A nanobody against a STAS domain protein from Streptosporangiales

An arginine stood out on the largely helical site of this STAS domain-containing protein from Streptosporangiales. Its long, charged side chain lay beside a patch of leucines, with a tyrosine and another arginine elsewhere on the same face.

Target sequence: MTTGRLRITETEVDSRVSVVTVGGDLDMDTCHLLQAALARARPRVAIDLAALTSADSYGLTVLLATHRHAQAAGGRALVCGTGDLMRALFRQRGLDRVLELRATLEEAVAELRAL

Starting nanobody (VHH) sequence: DVQLVESGGGLVQAGGSLRVSCAASGRTFSTHAMGWFRQAPGKEREFVAAIHWFLDYAYYADSVKGRFTISRDSAKNTVYLQMNSLKPEDTAVYYCAADRDFLTIALSQLDGVDYWGQGTQVTVSS

Computed backbone of the complex, before any changes:
């Protein structure tokens, strides 16, 4: 789904695992689109940020919310595909301490399917 | 200047319940994430819970999950912390905090918090 500055692709890998691919700008004006996509996702979700160009505190909060909600619901959320700038932002805000980061989408999906 | 006013602290026996409240101005309430920290004697101030003003989301420290609930009452511009199954180690001064950035509160970036309350004492006896 593409709406303005944010592009989202949603894929069901199997009955328990989804991939949500996020590109463009994730901010106060667009974060509700990601929130809605994650609400439709299977309990185990890989969130691929390889095409993400920017994120503000609202966007980062949605990522944190997804991680905690997935844990509470007996699922898992893995975040992957982060570039150097996004990793630096996560570290600056402390998100690297709480989000489950993986280097590649393939790695994340393999892990989620093995649960 | 924004002013946060806590109330509801007190003395309670272990296993009991207590609710603390934090009232804010309507402007702060509608534009800031709010949360609770606590500080026991001789310890550093630690995160307890946070709630977002816009997103439907609350976040808790592991030590209080399942026992504490944070909530908002928009009619009163007030955030509550309902504390159940209290333990002596929950004894502390509880501080309300507000910041435009939820992550400042939720990830314990204390130096970045815009506003603090005066604190309210919670004492849990054995």
């Amino acid at each position: 789904m593409t709406t303005g500055r944010l592009r989202i692709t949603e894929t069901e890998v199997d009955s328990r695992v989804s991939v949500v691919t996020v590109g463009g700008d994730l901010d106060m004006d667009t974060c509700h689109l990601l929130q809605a996509a994650l609400a439709r996702a299977r309990p185990r979700v890989a969130i691929d940020l390889a095409a993400l160009t920017s994120a503000d505190s609202y966007g980062l909060t949605v990522l944190l919310a997804t991680h905690r909600h997935a844990q509470a619901a007996g699922g898992r959320a893995l975040v992957c595909g982060t570039g150097d700038l996004m990793r630096a932002l996560f570290r600056q805000r402390g998100l690297d301490r709480v989000l489950e980061l993986r280097a590649t989408l393939e790695e994340a999906v393999a892990e989620l399917r093995a649960l | 200047d924004v002013q946060l006013v806590e109330s509801g602290g007190g003395l309670v026996q272990a296993g009991g319940s207590l609710r603390v409240s934090c009232a804010a101005s309507g402007r702060t309430f509608s534009t800031h994430a709010m949360g609770w920290f606590r500080q026991a004697p001789g310890k550093e101030r630690e995160f307890v819970a946070a709630i977002h003003w816009f997103l439907d989301y609350a976040y808790y420290a592991d030590s209080v999950k399942g026992r504490f609930t944070i909530s908002r009452d928009s009619a009163k511009n007030t955030v509550y912390l309902q504390m159940n199954s209290l333990k002596p180690e929950d004894t502390a001064v509880y501080y309300c905090a507000a910041d435009r950035d939820f992550l400042t509160i939720a990830l314990s970036q204390l130096d970045g918090v815009d506003y603090w309350g005066q604190g309210t004492q919670v004492t849990v006896s054995s």

All structures and effects on binding were computed, not measured. Residues are numbered sequentially along each chain, not by an antibody scheme.

At the start, the binder's CDR3 engaged that arginine, target R93, through D101, T104 and Q109, while F102, L103 and L107 covered target T61, L60, G94 and L95. CDR2 lay across target Y58 and the helix following it, and framework D62 formed a salt bridge with target R68. Each candidate was made from the incumbent, the best design so far, and compared with it.

1. With L103→K and L107→I introduced in CDR3, predicted affinity fell sharply. Binder L103 had rested on target L60, and L107 on target G94 and L95, but the candidate could not be placed reliably. Burying a lysine's charge among leucines was probably costly, though isoleucine's different branching may also have contributed. Neither mutation was kept.

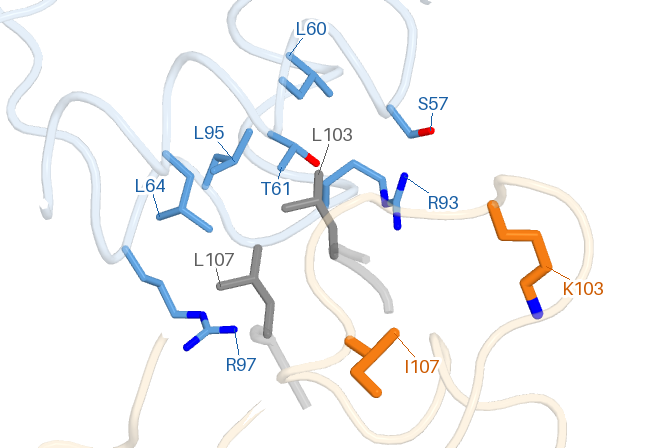
L103→K and L107→I laid onto the earlier pose near target L60, L64 and L95, with old side chains gray, new ones orange and target residues blue. These views use one predicted model apiece and draw its polar contacts as dashes; the description keeps to bonds found in a majority of the models.

2. The D101→E, L107→S candidate had a far looser modelled grip and was discarded. No dependable binding mode emerged. Glutamate preserved the charge that had paired binder D101 with target R93 but lengthened its reach, while serine removed most of the nonpolar surface facing target G94 and L95. Either could have caused the loss.

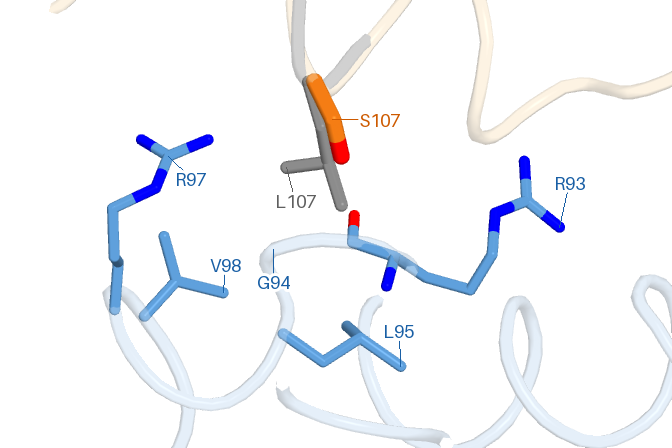
L107→S laid onto the earlier pose, beside target R93, G94, L95 and V98.

3. D101→R with F102→I was judged likely to be very detrimental to binding, and the starting design remained the incumbent. The candidate's position on the target was uncertain. Arginine replaced the salt-bridge partner of target R93 with a like charge, a plausible source of repulsion, but the aromatic ring lying on target T61 was removed at the same time.

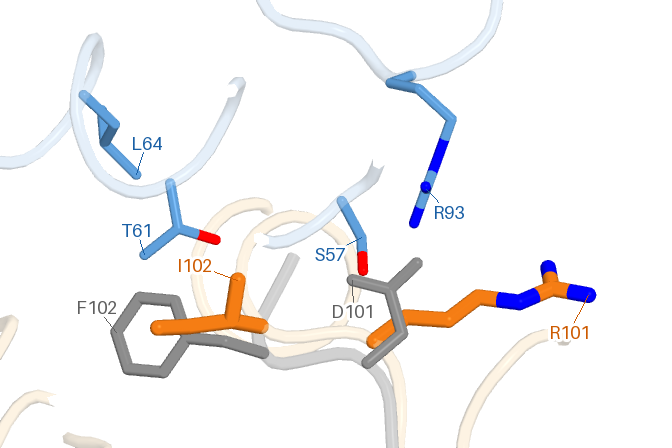
D101→R and F102→I laid onto the earlier pose, beside target S57, T61 and R93.

4. With F102→T and Q109→N in place, computed affinity dropped steeply, and both were rejected. Again no trustworthy arrangement was found. Threonine offered much less surface to target T61 than phenylalanine. Asparagine, a methylene shorter than glutamine, may have fallen short of the hydrogen bonds that binder Q109 made to target R93 and the backbone of Q92 and R93.

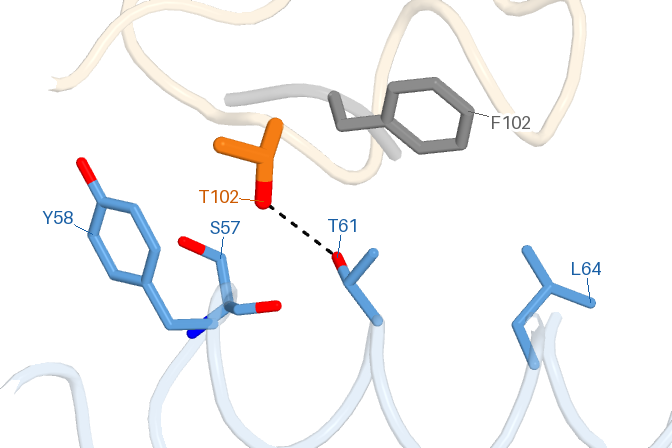
F102→T beside target S57, Y58, T61 and L64.

5. The W53→L candidate, altered in CDR2, had a tighter predicted grip and became the incumbent. Tryptophan had lain against target Y58, whereas leucine made no lasting contact. Instead, binder H32 in CDR1 hydrogen-bonded to and packed against that tyrosine, and H52 reached target T61. Binder L55 left target V62, and hydrogen bonds from T104 and Q109 to target R93 lapsed, although Q109 still held its backbone. The bulky indole had perhaps obstructed a better fit around the tyrosine.

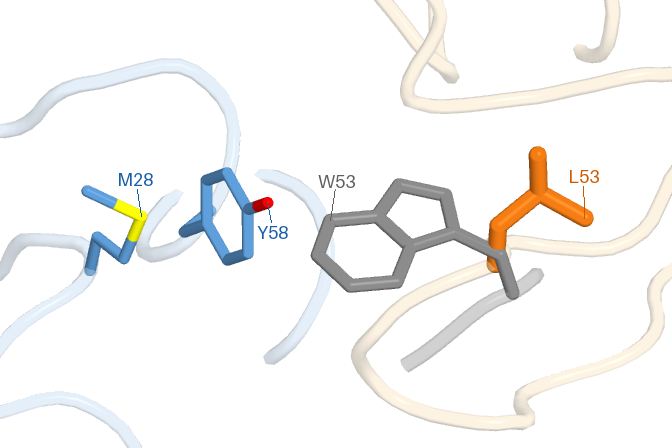
W53→L beside target M28 and Y58.

6. F102→V together with T104→I was expected to harm binding severely and was not retained. Valine still touched target T61, while isoleucine lost threonine's faint contact with target R93. Binder Y57 gained a hydrogen bond to target Q35 and packing against Q35 and V62, but framework D62 and K65 drew away from target R68, breaking the D62 salt bridge. The new contacts apparently did not make up for the losses.

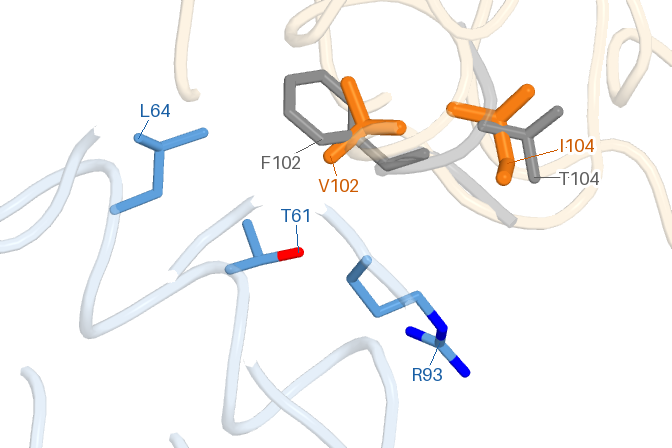
F102→V and T104→I beside target T61, L64 and R93.

7. With F29→S in CDR1 and F54→G in CDR2, predicted affinity rose, and both mutations passed into the incumbent. Binder position 29 had no persistent contact before or after, and position 54 only grazed target Y58 as either residue. The contacts therefore did not explain the gain. Glycine may have relieved crowding or let the loop bend more easily, but its share could not be separated from serine's.

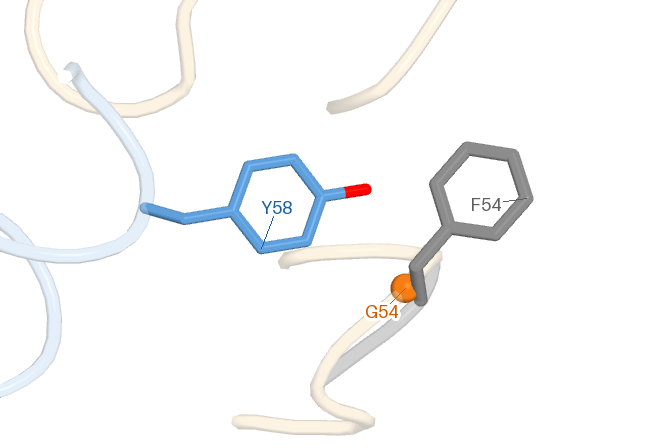
F54→G beside target Y58.

8. The G54→I candidate's computed grip was much looser, so glycine stayed. Isoleucine packed against target Y58, which glycine had only skirted, but binder H32 lost its own packing on that ring. A bulky, β-branched side chain seemed to compete with the histidine or constrain the loop, so an added hydrophobic contact brought no net benefit.

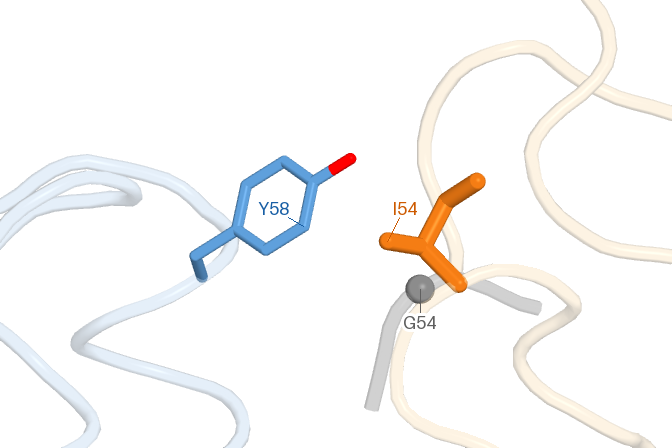
G54→I beside target Y58.

9. L55→F with Y57→Q in CDR2 was predicted to be strongly detrimental, and the incumbent stood. Binder L55 had been fitted against target Y58 and T61, and Y57 against target T61 and A65. The candidate had no well-defined placement. Phenylalanine may have been too large for the leucine's space, or glutamine a poor substitute for a ring lying along the helix.

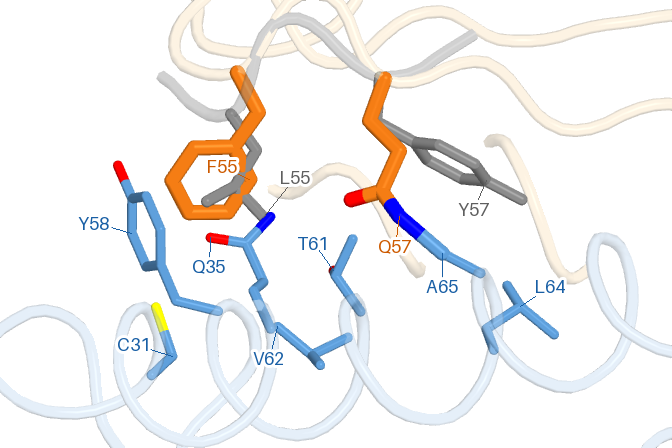
L55→F and Y57→Q beside target Y58, T61, V62 and A65.

10. With Y57→R alone, modelled affinity fell a long way, and the mutation was dropped. No credible complex was obtained. The small side chains of target T61 and A65 offered a surface suited to a flat ring, with no acidic partner for arginine, and target R68 on the same helix may have repelled it. Both replacements of binder Y57 were consistent with a preference for an aromatic residue.

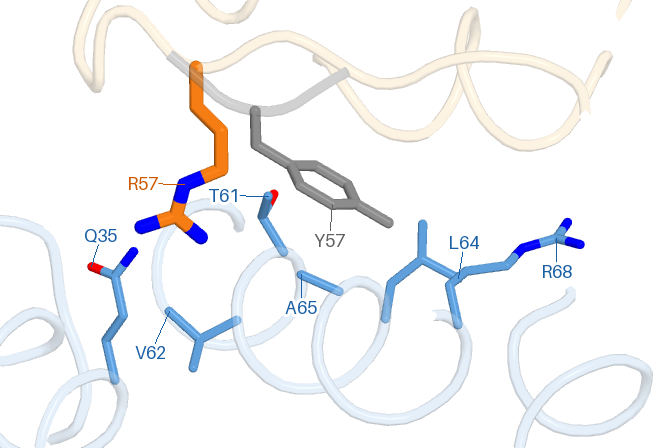
Y57→R beside target T61, L64, A65 and R68.

11. The Y59→E, D101→H candidate was predicted to grip far more loosely and was set aside. Binder Y59 had packed against target L64 and R68. Glutamate, despite a charge complementary to arginine, found no stable partner. Histidine gave up the salt bridge to target R93 and merely brushed target D56. The binder shifted, taking D62 and K65 away from target R68, and L107 off target L95. Disturbing the partners of both arginines at once probably unseated it.

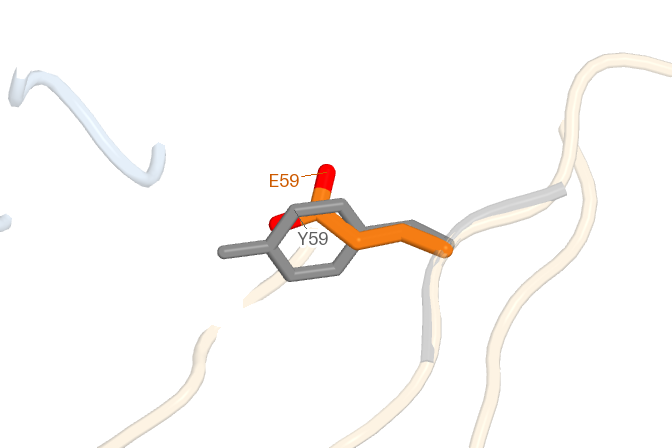
Y59→E with the old binder laid onto the new pose, where no target residue is near enough to be drawn.

12. Q109→R with G112→D in CDR3 was judged likely to benefit binding, and this candidate became the incumbent. Glutamine had hydrogen-bonded to the backbone of target R93. Arginine bonded to the backbone of target Q92 instead and packed along R93, as arginines can despite their like charges. Binder L103 also gained contact with target L64. Position 112 stayed clear of the target, which made arginine the likelier contributor, although an indirect effect of aspartate remained possible.

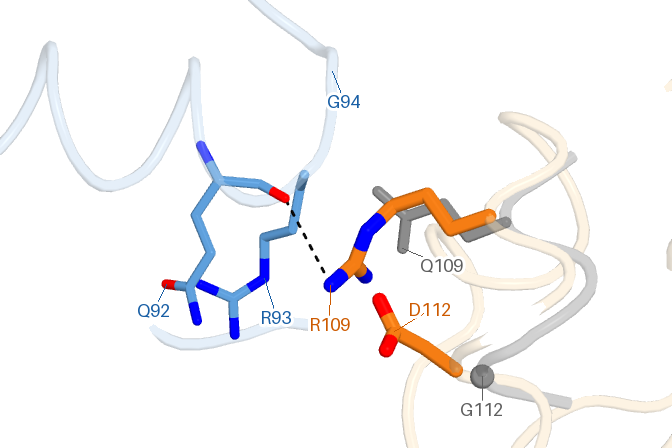
Q109→R beside target Q92, R93 and G94.

13. With the reversions G54→F and R109→Q, predicted affinity fell markedly, and the incumbent was retained. Phenylalanine hardly reached target Y58. Glutamine hydrogen-bonded to the backbone of target Q92 and R93 but lacked arginine's packing, and binder L103 lost hold of target L64 and L95. Since binder S29 and D112 were still present, the result suggested that G54, R109 or both mattered to the earlier gains.

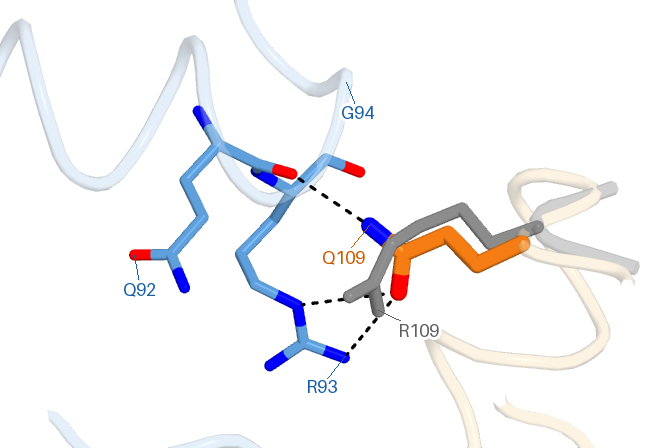
R109→Q beside target Q92, R93 and G94.

14. The L107→F candidate's modelled grip was far looser, and leucine was kept. The ring maintained contact with target G94 and L95 and extended to L64 and V98, while binder Y57 gained contact with target T61. However, binder L103 lost target L64, and R109 no longer lay along target R93. The larger side chain appeared to win its contacts at its neighbours' expense.

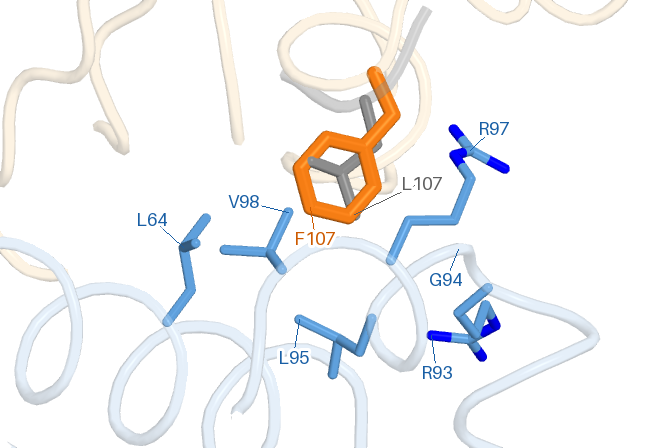
L107→F beside target L64, G94, L95 and V98.

15. L103→P was expected to be highly detrimental to binding and was rejected. Binder L103 had been nestled among target L60, L64, R93 and L95, and with proline no convincing placement remained. Proline shortens the hydrophobic reach and restricts the backbone, either of which could have disrupted CDR3. As with lysine earlier, the result fitted a need for a nonpolar side chain of some length.

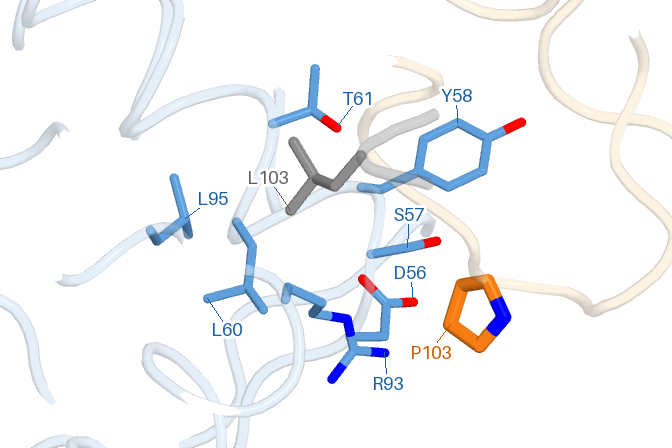
L103→P laid onto the earlier pose, beside target L60, T61, R93 and L95.

The best design was candidate 12, carrying F29→S, W53→L, F54→G, Q109→R and G112→D. It was predicted to bind far better than the starting nanobody, with a confidently modelled interface.

Final sequence: DVQLVESGGGLVQAGGSLRVSCAASGRTSSTHAMGWFRQAPGKEREFVAAIHLGLDYAYYADSVKGRFTISRDSAKNTVYLQMNSLKPEDTAVYYCAADRDFLTIALSRLDDVDYWGQGTQVTVSS

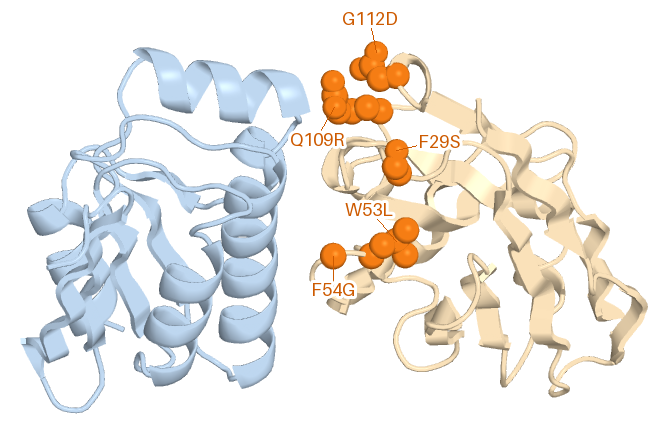
The final complex, with the target pale blue, the binder pale orange and side chains that differ from the start as orange spheres.

The predictions favored a hydrophobic centre of closely fitted size: binder L103 among target L60, L64 and L95, with L107 against target G94 and L95. Around target R93 they favored a short acid at binder position 101 and a long side chain at 109 able to pack and donate a backbone hydrogen bond. Along the helix spanning target T61 to R68, the best design kept binder L55, the rings of Y57, Y59 and F102, and the D62 salt bridge, though most of these were changed only in pairs and D62 not at all. Target Y58 was best served by binder H32, H52 and L55, with leucine at 53 and glycine at 54 apparently leaving them room.

The predictions disfavored bulk at binder positions 53 and 54, an aromatic ring at 107, proline at 103 and arginine at 57. Less certainly, they also argued against a charge at 103, smaller residues at 102 and any replacement of D101. Extra contacts were no advantage where they displaced those of neighbouring residues.